The target is the ribosome-associated translation inhibitor RaiA from a Lentisphaerota bacterium, and the binder is a nanobody.

Target sequence: MPVEVTVRHLNISDTLQKYAQEKSSKLIEKFPAIEFVKVVLDMDGPFYTVAVSVQGGHGATVESNHKDSDMMAAINAAFDKAEAQLRKNAQRRHEVRP

Starting nanobody, numbered sequentially along the chain: QVQLQESGGGLVQAGGSLRLSCAASGNTSSLDLMGWYRQAPGKEREFVAAIRRSGTTYYADSVKGRFTISRDNAKNTVYLQMNSLKPEDTAVYYCASIDQLYWGQGTQVTVSS

A model of the two together, with the target as the first chain:
């Protein structure tokens, strides 16, 4: 399974863990070069934190994080940031190739 | 399972005070980070204050100096003392076990000018 979801310092529902897994799977569908996605769900003081780590071929990595008072919002924002970075990385490879 | 029950809400004039209580029942031994959120009509729910079992406190900037959170661990109860209330504090206040993701039903606080 190329997706790992880790929960720290929290007791979350299976629904939220499954949601994080689904977001990871959809990211892999968009970027087939992805080999592994790790998601960490944690806390910082009274806020929820989500970190997304994406590993691709040739040692390429993307990392994102977000902190929010709402867990769903934190998950969505962390994945949006990761996707944006993946798109930027793909654009840079195109610009450099020639 | 944990149940959270808020009390102490009501109508108060600007400049007044209210004290909210949140009693926790059920499997309360694992509860650590407890706190309050609020939601005004048409707005997103926002963090207000939180307190750990150890006594460490956190406050939103909008309430610092006016609100005080405290807890009685023996009674599994968290309190929010709200002083110098403003009409902008009008909202439904929710008690939460933030680290265990349990929520109360909410109590209405209305501050009139």
């Amino acid at each position: 399974m190329p997706v790992e979801v880790t929960v720290r310092h929290l007791n979350i529902s299976d629904t939220l863990q499954k949601y994080a897994q689904e977001k990871s799977s959809k990211l892999i569908e968009k970027f087939p070069a992805i080999e592994f996605v790790k998601v960490v769900l944690d806390m910082d003081g009274p806020f929820y934190t989500v970190a997304v780590s994406v590993q691709g071929g040739h040692g390429a990595t993307v990392e994102s994080n977000h902190k929010d008072s709402d867990m769903m919002a934190a998950i969505n924002a962390a994945f949006d940031k990761a996707e944006a970075q993946l798109r930027k990385n793909a654009q840079r490879r195109h610009e450099v190739r020639p | 399972q944990v149940q959270l029950q808020e009390s102490g809400g009501g109508l108060v004039q600007a400049g007044g005070s209210l004290r909210l209580s949140c009693a926790a029942s059920g499997n309360t031994s694992s509860l650590d980070l407890m706190g309050w959120y609020r939601q005004a009509p048409g707005k997103e729910r926002e963090f207000v204050a939180a307190i750990r079992r150890s006594g460490t406190t956190y406050y939103a900037d909008s309430v610092k100096g006016r609100f005080t959170i405290s807890r009685d661990n023996a009674k599994n109860t968290v309190y929010l003392q709200m002083n110098s209330l403003k009409p902008e504090d009008t909202a439904v206040y929710y008690c939460a076990s933030i680290d265990q993701l349990y929520w109360g039903q909410g109590t209405q606080v209305t501050v009139s000018s």

No structure or outcome here is measured: poses are computed, and each change in binding is a structure prediction model's own scoring of its confidence in the variant's interface.

Round 1 makes two substitutions in the binder's CDR3, I98->M + L101->Y. In the starting design, I98 packs on the target's Y48 and its backbone hydrogen-bonds there, while L101 packs on I12 and Y48. Predicted affinity rises, and the double variant becomes the current lead. M98 keeps the backbone bond but now packs on P46. Y101 reaches L16, Y48 and M71, and hydrogen-bonds to D70 and to the backbone of M72. Nearby, the binder's Y37 gains a hydrogen bond to the backbone of S69, while Q100 loses one to N11. Tyrosine can combine packing with polar contacts, which probably helps, though the two changes are not separated.

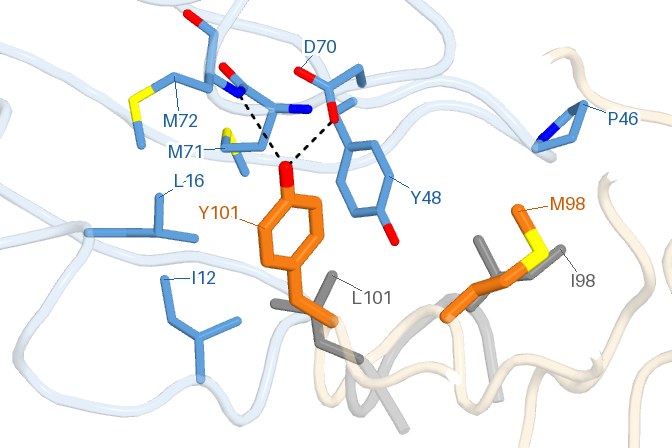
Close-up of I98->M + L101->Y, with the old side chains in gray, the new ones in orange and target residues including P46, Y48, D70 and M71 in blue. Only one of the repeated predictions is pictured each time, with dashes for its possible hydrogen bonds; the discussion ignores those that don't recur across predictions.

Round 2 stays in CDR3 with D99->F + Y101->A. D99 pairs backbone to backbone with the target's N11, and Y101 holds the contacts just described. The modelled interface deteriorates sharply, so the lead stands. The model no longer settles on a reliable placement, leaving no new contacts to read. Alanine is too small to replace tyrosine's packing and has no side-chain hydrogen bond to offer, a likely part of the loss; the share due to F99 is unknown.

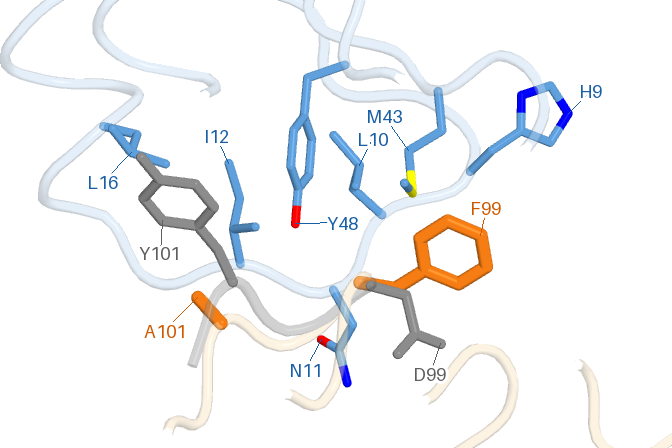
Close-up of D99->F + Y101->A laid onto the earlier design's pose, with target residues including N11, L16 and Y48.

Round 3 pairs a CDR2 change with a CDR3 one: R52->H + Y101->L. R52 only grazes the target's G45, whereas Y101 spans L16, Y48, D70 and M71. Predicted affinity falls steeply, and the lead is unchanged. Again the pose is too uncertain to interpret. Leucine can pack but cannot hydrogen-bond through its side chain, so losing the polar half of Y101's role may matter more than the change at the lightly engaged R52.

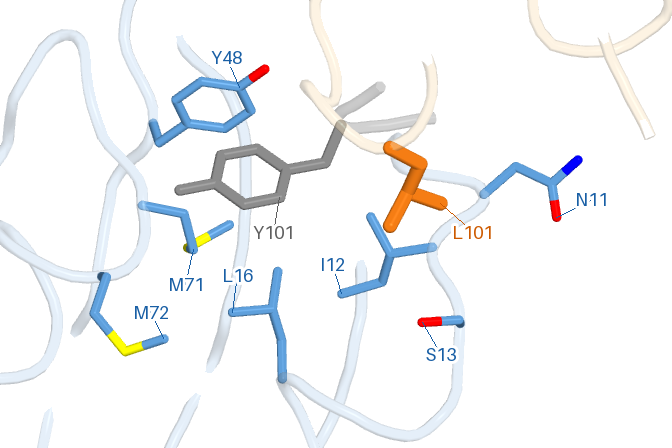
Close-up of Y101->L laid onto the earlier design's pose, with target residues including L16, Y48 and M71.

Round 4 brings S30->W in CDR1 together with M98->F in CDR3. S30 makes only slight contact with the target's N11; M98 packs on P46 and bonds to Y48 through its backbone. The modelled interface improves, and this variant takes over as the current lead. W30 now packs on L10 and N11, while F98 repeats M98's contacts. The binder's L33 shifts from M43 to G45 and P46. The large aromatic surface of tryptophan plausibly supplies the gain, but the pair was made together.

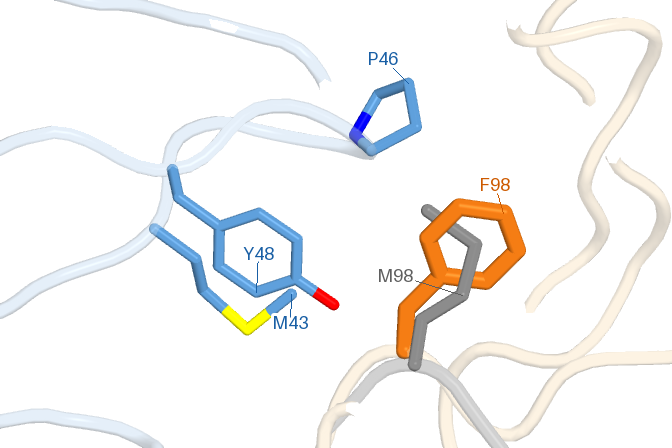
Close-up of M98->F, with the target's M43, P46 and Y48.

Round 5 is a single substitution, F98->I. F98 packs on the target's P46 and keeps the backbone bond to Y48. Predicted affinity falls a long way, and the lead stays put. Oddly, I98 touches more than F98 did, packing on M43, P46 and Y48 with the backbone bond intact. The losses lie elsewhere: W30 leaves L10, and L33 leaves G45 and P46. Isoleucine's different shape may disturb these neighbors, but its own contacts do not explain the drop.

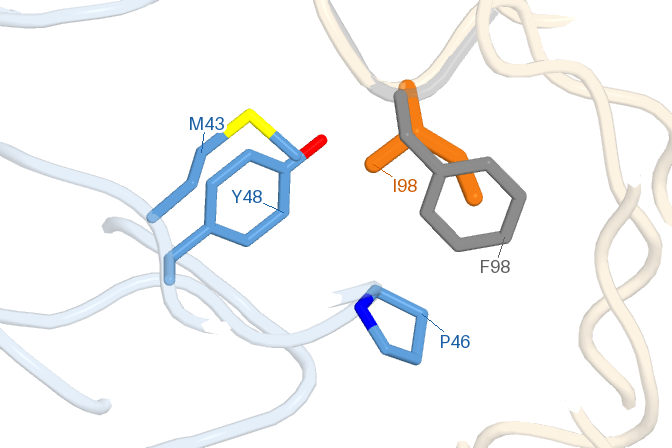
Close-up of F98->I, with the target's M43, P46 and Y48.

Round 6 changes one residue, D99->Q. D99 contributes only its backbone pairing with the target's N11. The modelled interface improves greatly, and Q99 joins the current lead. The backbone pairing survives, and the new side chain hydrogen-bonds to the backbone of H9 and packs on M43. This comes despite Y101 losing its hydrogen bonds to the backbones of M71 and M72. Glutamine is longer than aspartate and uncharged, which probably suits a site offering both a backbone partner and a greasy methionine.

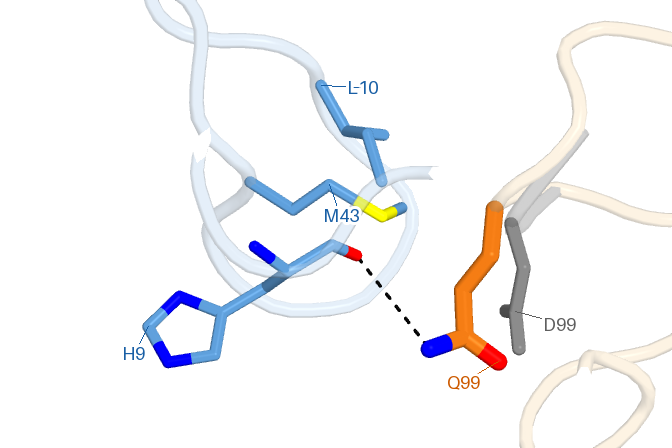
Close-up of D99->Q, with the target's H9, L10 and M43.

Round 7 puts two substitutions into CDR2, R52->T + Y58->M. R52 still barely meets the target's G45; Y58 packs on G45 and P46. Predicted affinity drops heavily, and the lead holds. No dependable pose emerges. Methionine is greasy but lacks an aromatic ring, so the loss of tyrosine's flat face against P46 is a reasonable suspect, with R52->T not excluded.

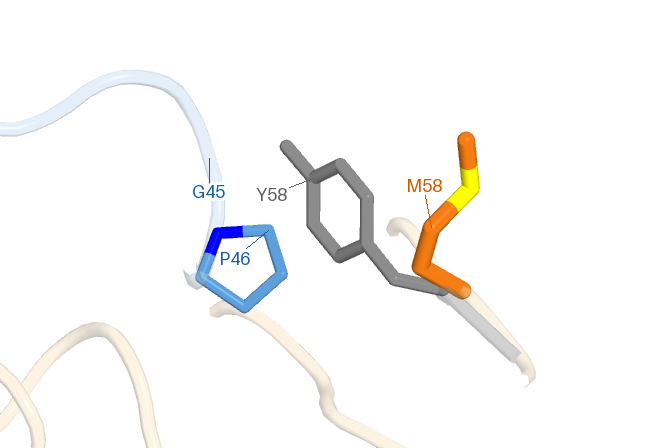
Close-up of Y58->M laid onto the earlier design's pose, with the target's G45 and P46.

Round 8 returns to CDR3 with F98->L alone, again replacing a side chain that packs on the target's P46. The modelled interface is essentially unchanged, so the lead is kept as it was. L98 retains both the P46 packing and the backbone bond to Y48. Around it, L33 trades P46 for M43, and Q99 leaves M43. Leucine is also hydrophobic, which seems to be enough here.

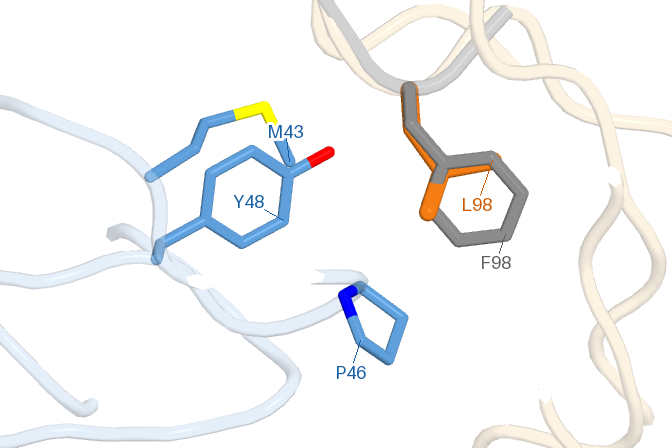
Close-up of F98->L, with the target's M43, P46 and Y48.

Round 9 alters two neighbors in CDR3, Q100->W + Y101->I. Q100 lightly brushes the target's N11 and I12, while Y101 packs on L16, Y48, D70 and M71 and hydrogen-bonds to D70. The modelled interface worsens severely, and the lead remains. The placement is no longer trustworthy. Isoleucine cannot replace tyrosine's hydrogen bond, and a bulky tryptophan may crowd the loop; the pair does not tell these apart.

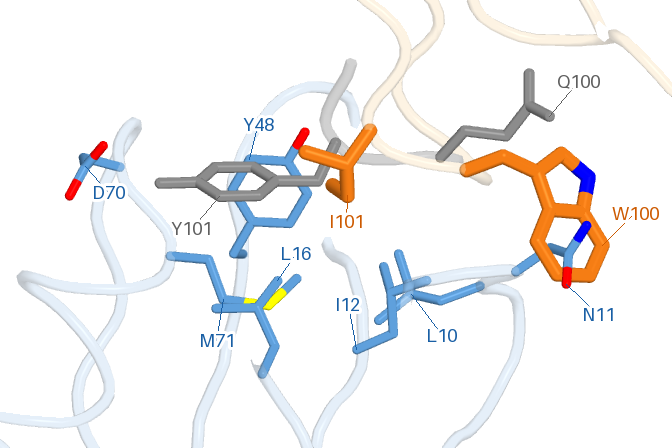
Close-up of Q100->W + Y101->I laid onto the earlier design's pose, with target residues including N11, Y48, D70 and M71.

Round 10 combines Y58->L in CDR2 with Q99->L in CDR3. Y58 packs on the target's G45 and P46; Q99 bonds to the backbone of H9, pairs with N11 and packs on M43. Predicted affinity falls far below that of the lead, which stays. The model gives no firm pose. Leucine at 99 cannot make the side-chain hydrogen bond to H9, and leucine at 58 has no aromatic ring, so either change could be costly.

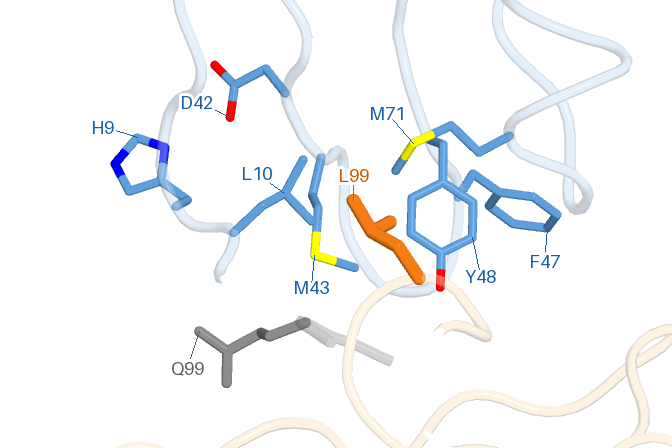
Close-up of Q99->L laid onto the earlier design's pose, with target residues including H9, L10 and M43.

Round 11 tests F98->M by itself, at the position packing on the target's P46. The score barely moves: predicted affinity is about level, and F98 stays in the lead. M98 packs on both M43 and P46 and keeps the backbone bond to Y48. L33 moves from P46 to M43, while Q99 gives up M43. As with leucine, an unbranched, flexible hydrophobic side chain appears to serve about as well as the ring.

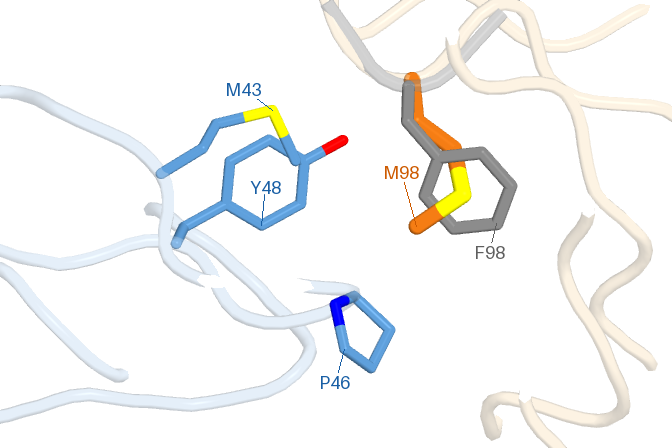
Close-up of F98->M, with the target's M43, P46 and Y48.

Round 12 joins Y58->S in CDR2 to Y101->L in CDR3. Y58 covers the target's G45 and P46, and Y101 packs around Y48 and M71 while bonding to D70. The modelled interface deteriorates badly, leaving the lead in place. S58 has no lasting contact with the target. L101 packs on I12, Y48 and M71 but loses the D70 bond, and the binder's R45 loses its salt bridge to D70 as well. Serine is probably too small to replace Y58's packing.

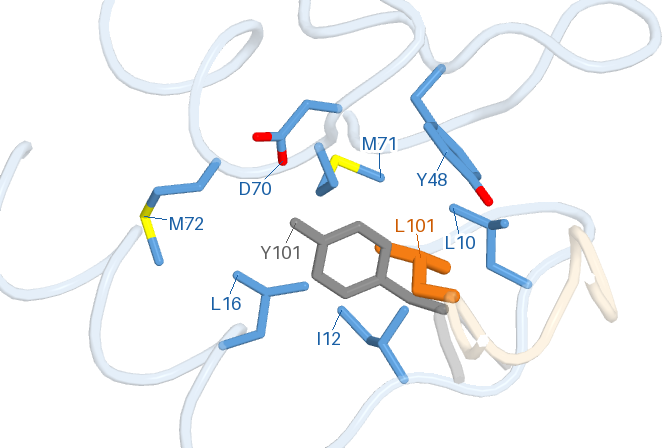
Close-up of Y101->L, with target residues including I12, Y48, D70 and M71.

Round 13 offers W30->Y + Y101->L. W30 packs on the target's L10 and N11; Y101 has the same role as before. Predicted affinity falls, though less drastically than in the previous round, and the lead survives. Y30 finds no stable contact, and L101 keeps only Y48 and M71. Q100 gains packing and a hydrogen bond at N11, evidently without making up the difference. Tyrosine's smaller aromatic surface may not replace tryptophan's.

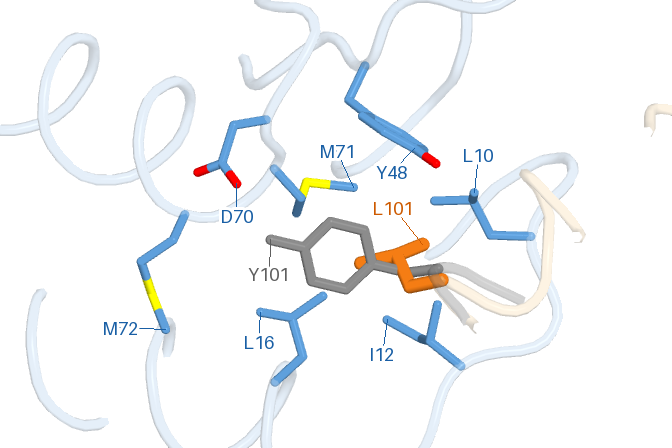
Close-up of Y101->L, with target residues including L16, Y48, D70 and M71.

Round 14 changes W30->T + Q99->M. W30 packs on the target's L10 and N11, and Q99 engages H9, N11 and M43. The modelled interface suffers a large loss, and the lead is retained. T30 makes no steady contact, and M99 keeps only the backbone pairing with N11. Y101 regains a hydrogen bond to the backbone of M72, but that does not rescue the score. Methionine cannot replace glutamine's side-chain hydrogen bond, a likely contributor.

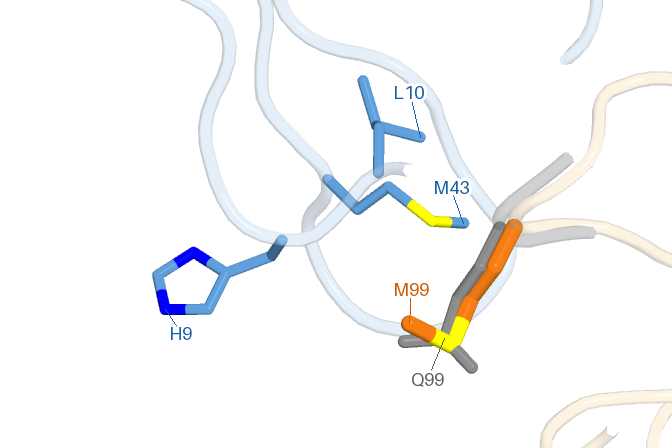
Close-up of Q99->M, with the target's H9, L10 and M43.

Round 15 introduces Y58->R + Q100->V. Y58 packs on the target's G45 and P46; Q100 only skims N11 and I12. Predicted affinity again falls sharply, and the lead does not change. R58 forms a salt bridge with D44 and packs on P46 and F47, yet it also sits near the positively charged K67. V100 touches as little as Q100 did. That repulsion may offset some of the gain, but the contacts do not account for so large a fall.

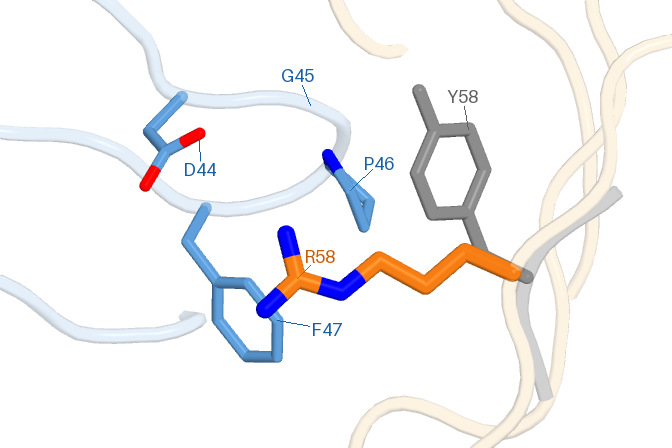
Close-up of Y58->R, with the target's D44, G45, P46 and F47.

Round 16 sets A50->L in CDR2 beside F98->L in CDR3. A50 hardly meets the target's P46, the residue F98 packs on. The modelled interface is much worse, so the lead persists. L50 packs on P46, and L98 on M43, P46 and Y48, but L33 leaves P46, Y37 loses its bond to S69, and R45 loses D70. Since F98->L alone was neutral in this same lead, the added bulk at position 50, or its combination with L98, is the likelier cause.

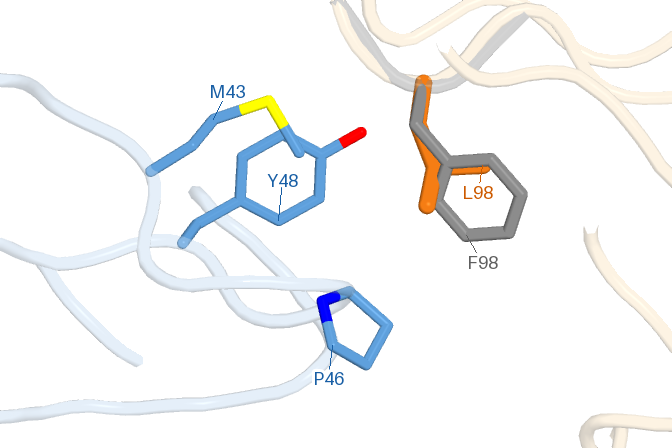
Close-up of F98->L, with the target's M43, P46 and Y48.

Round 17 applies R52->Q + Y101->F. R52 has marginal contact with the target's G45; Y101 packs on L16, Y48, D70 and M71 and bonds to D70. Predicted affinity falls, and the lead stays. Q52 has no stable contact, while F101 preserves all of Y101's packing and loses only the hydrogen bond. Phenylalanine is tyrosine without the hydroxyl, so the missing polar contact is a natural explanation, with a contribution from position 52 still possible.

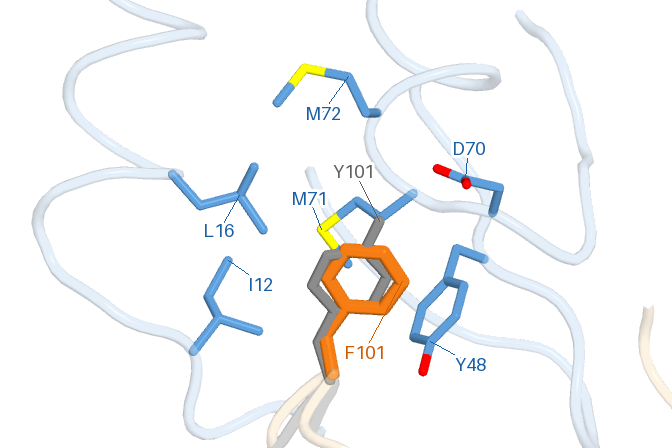
Close-up of Y101->F, with target residues including L16, Y48, D70 and M71.

The best design overall is therefore the lead from round 6, carrying S30->W, I98->F, D99->Q and L101->Y, with a predicted interface far better than the start's.

Final nanobody: QVQLQESGGGLVQAGGSLRLSCAASGNTSWLDLMGWYRQAPGKEREFVAAIRRSGTTYYADSVKGRFTISRDNAKNTVYLQMNSLKPEDTAVYYCASFQQYYWGQGTQVTVSS

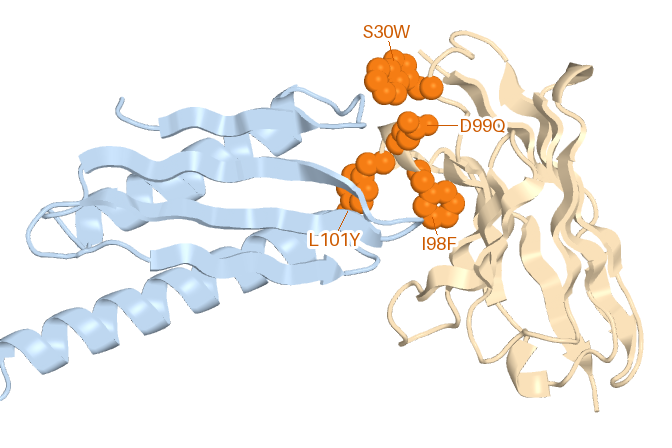
The whole final complex, with the target in pale blue, the binder in pale orange and the side chains that differ from the start as orange spheres.

What the predictions favor is a binder that mixes greasy packing with a few well-placed polar contacts. Position 101 wants tyrosine, which packs on the target's L16, Y48 and M71 while bonding to D70. Alanine, leucine, isoleucine and phenylalanine all came with lower predictions, though always alongside another change. Position 99 has the clearest single result: glutamine, reaching H9 and M43, is strongly preferred to aspartate. Phenylalanine, leucine and methionine did poorly there, but only in pairs.

Position 98 needs a hydrophobic side chain against P46. Phenylalanine, leucine and methionine are predicted to be nearly equivalent in the final background, while isoleucine scored far worse in the earlier one. At position 30, tryptophan over L10 and N11 looks favorable, and tyrosine and threonine lost that contact; none of these was tested alone. Position 58 is best left as tyrosine on G45 and P46, since methionine, leucine, serine and arginine all appeared in much weaker variants, again with partners.

The binder's R45, Y37 and F47 also support the final pose, through D70, the backbone of S69 and P46 respectively, but were never varied. The main things to avoid are extra bulk at position 50, side chains at 101 that cannot hydrogen-bond, and the assumption that more contacts mean a better prediction: I98 and R58 both gained contacts in variants that scored far worse.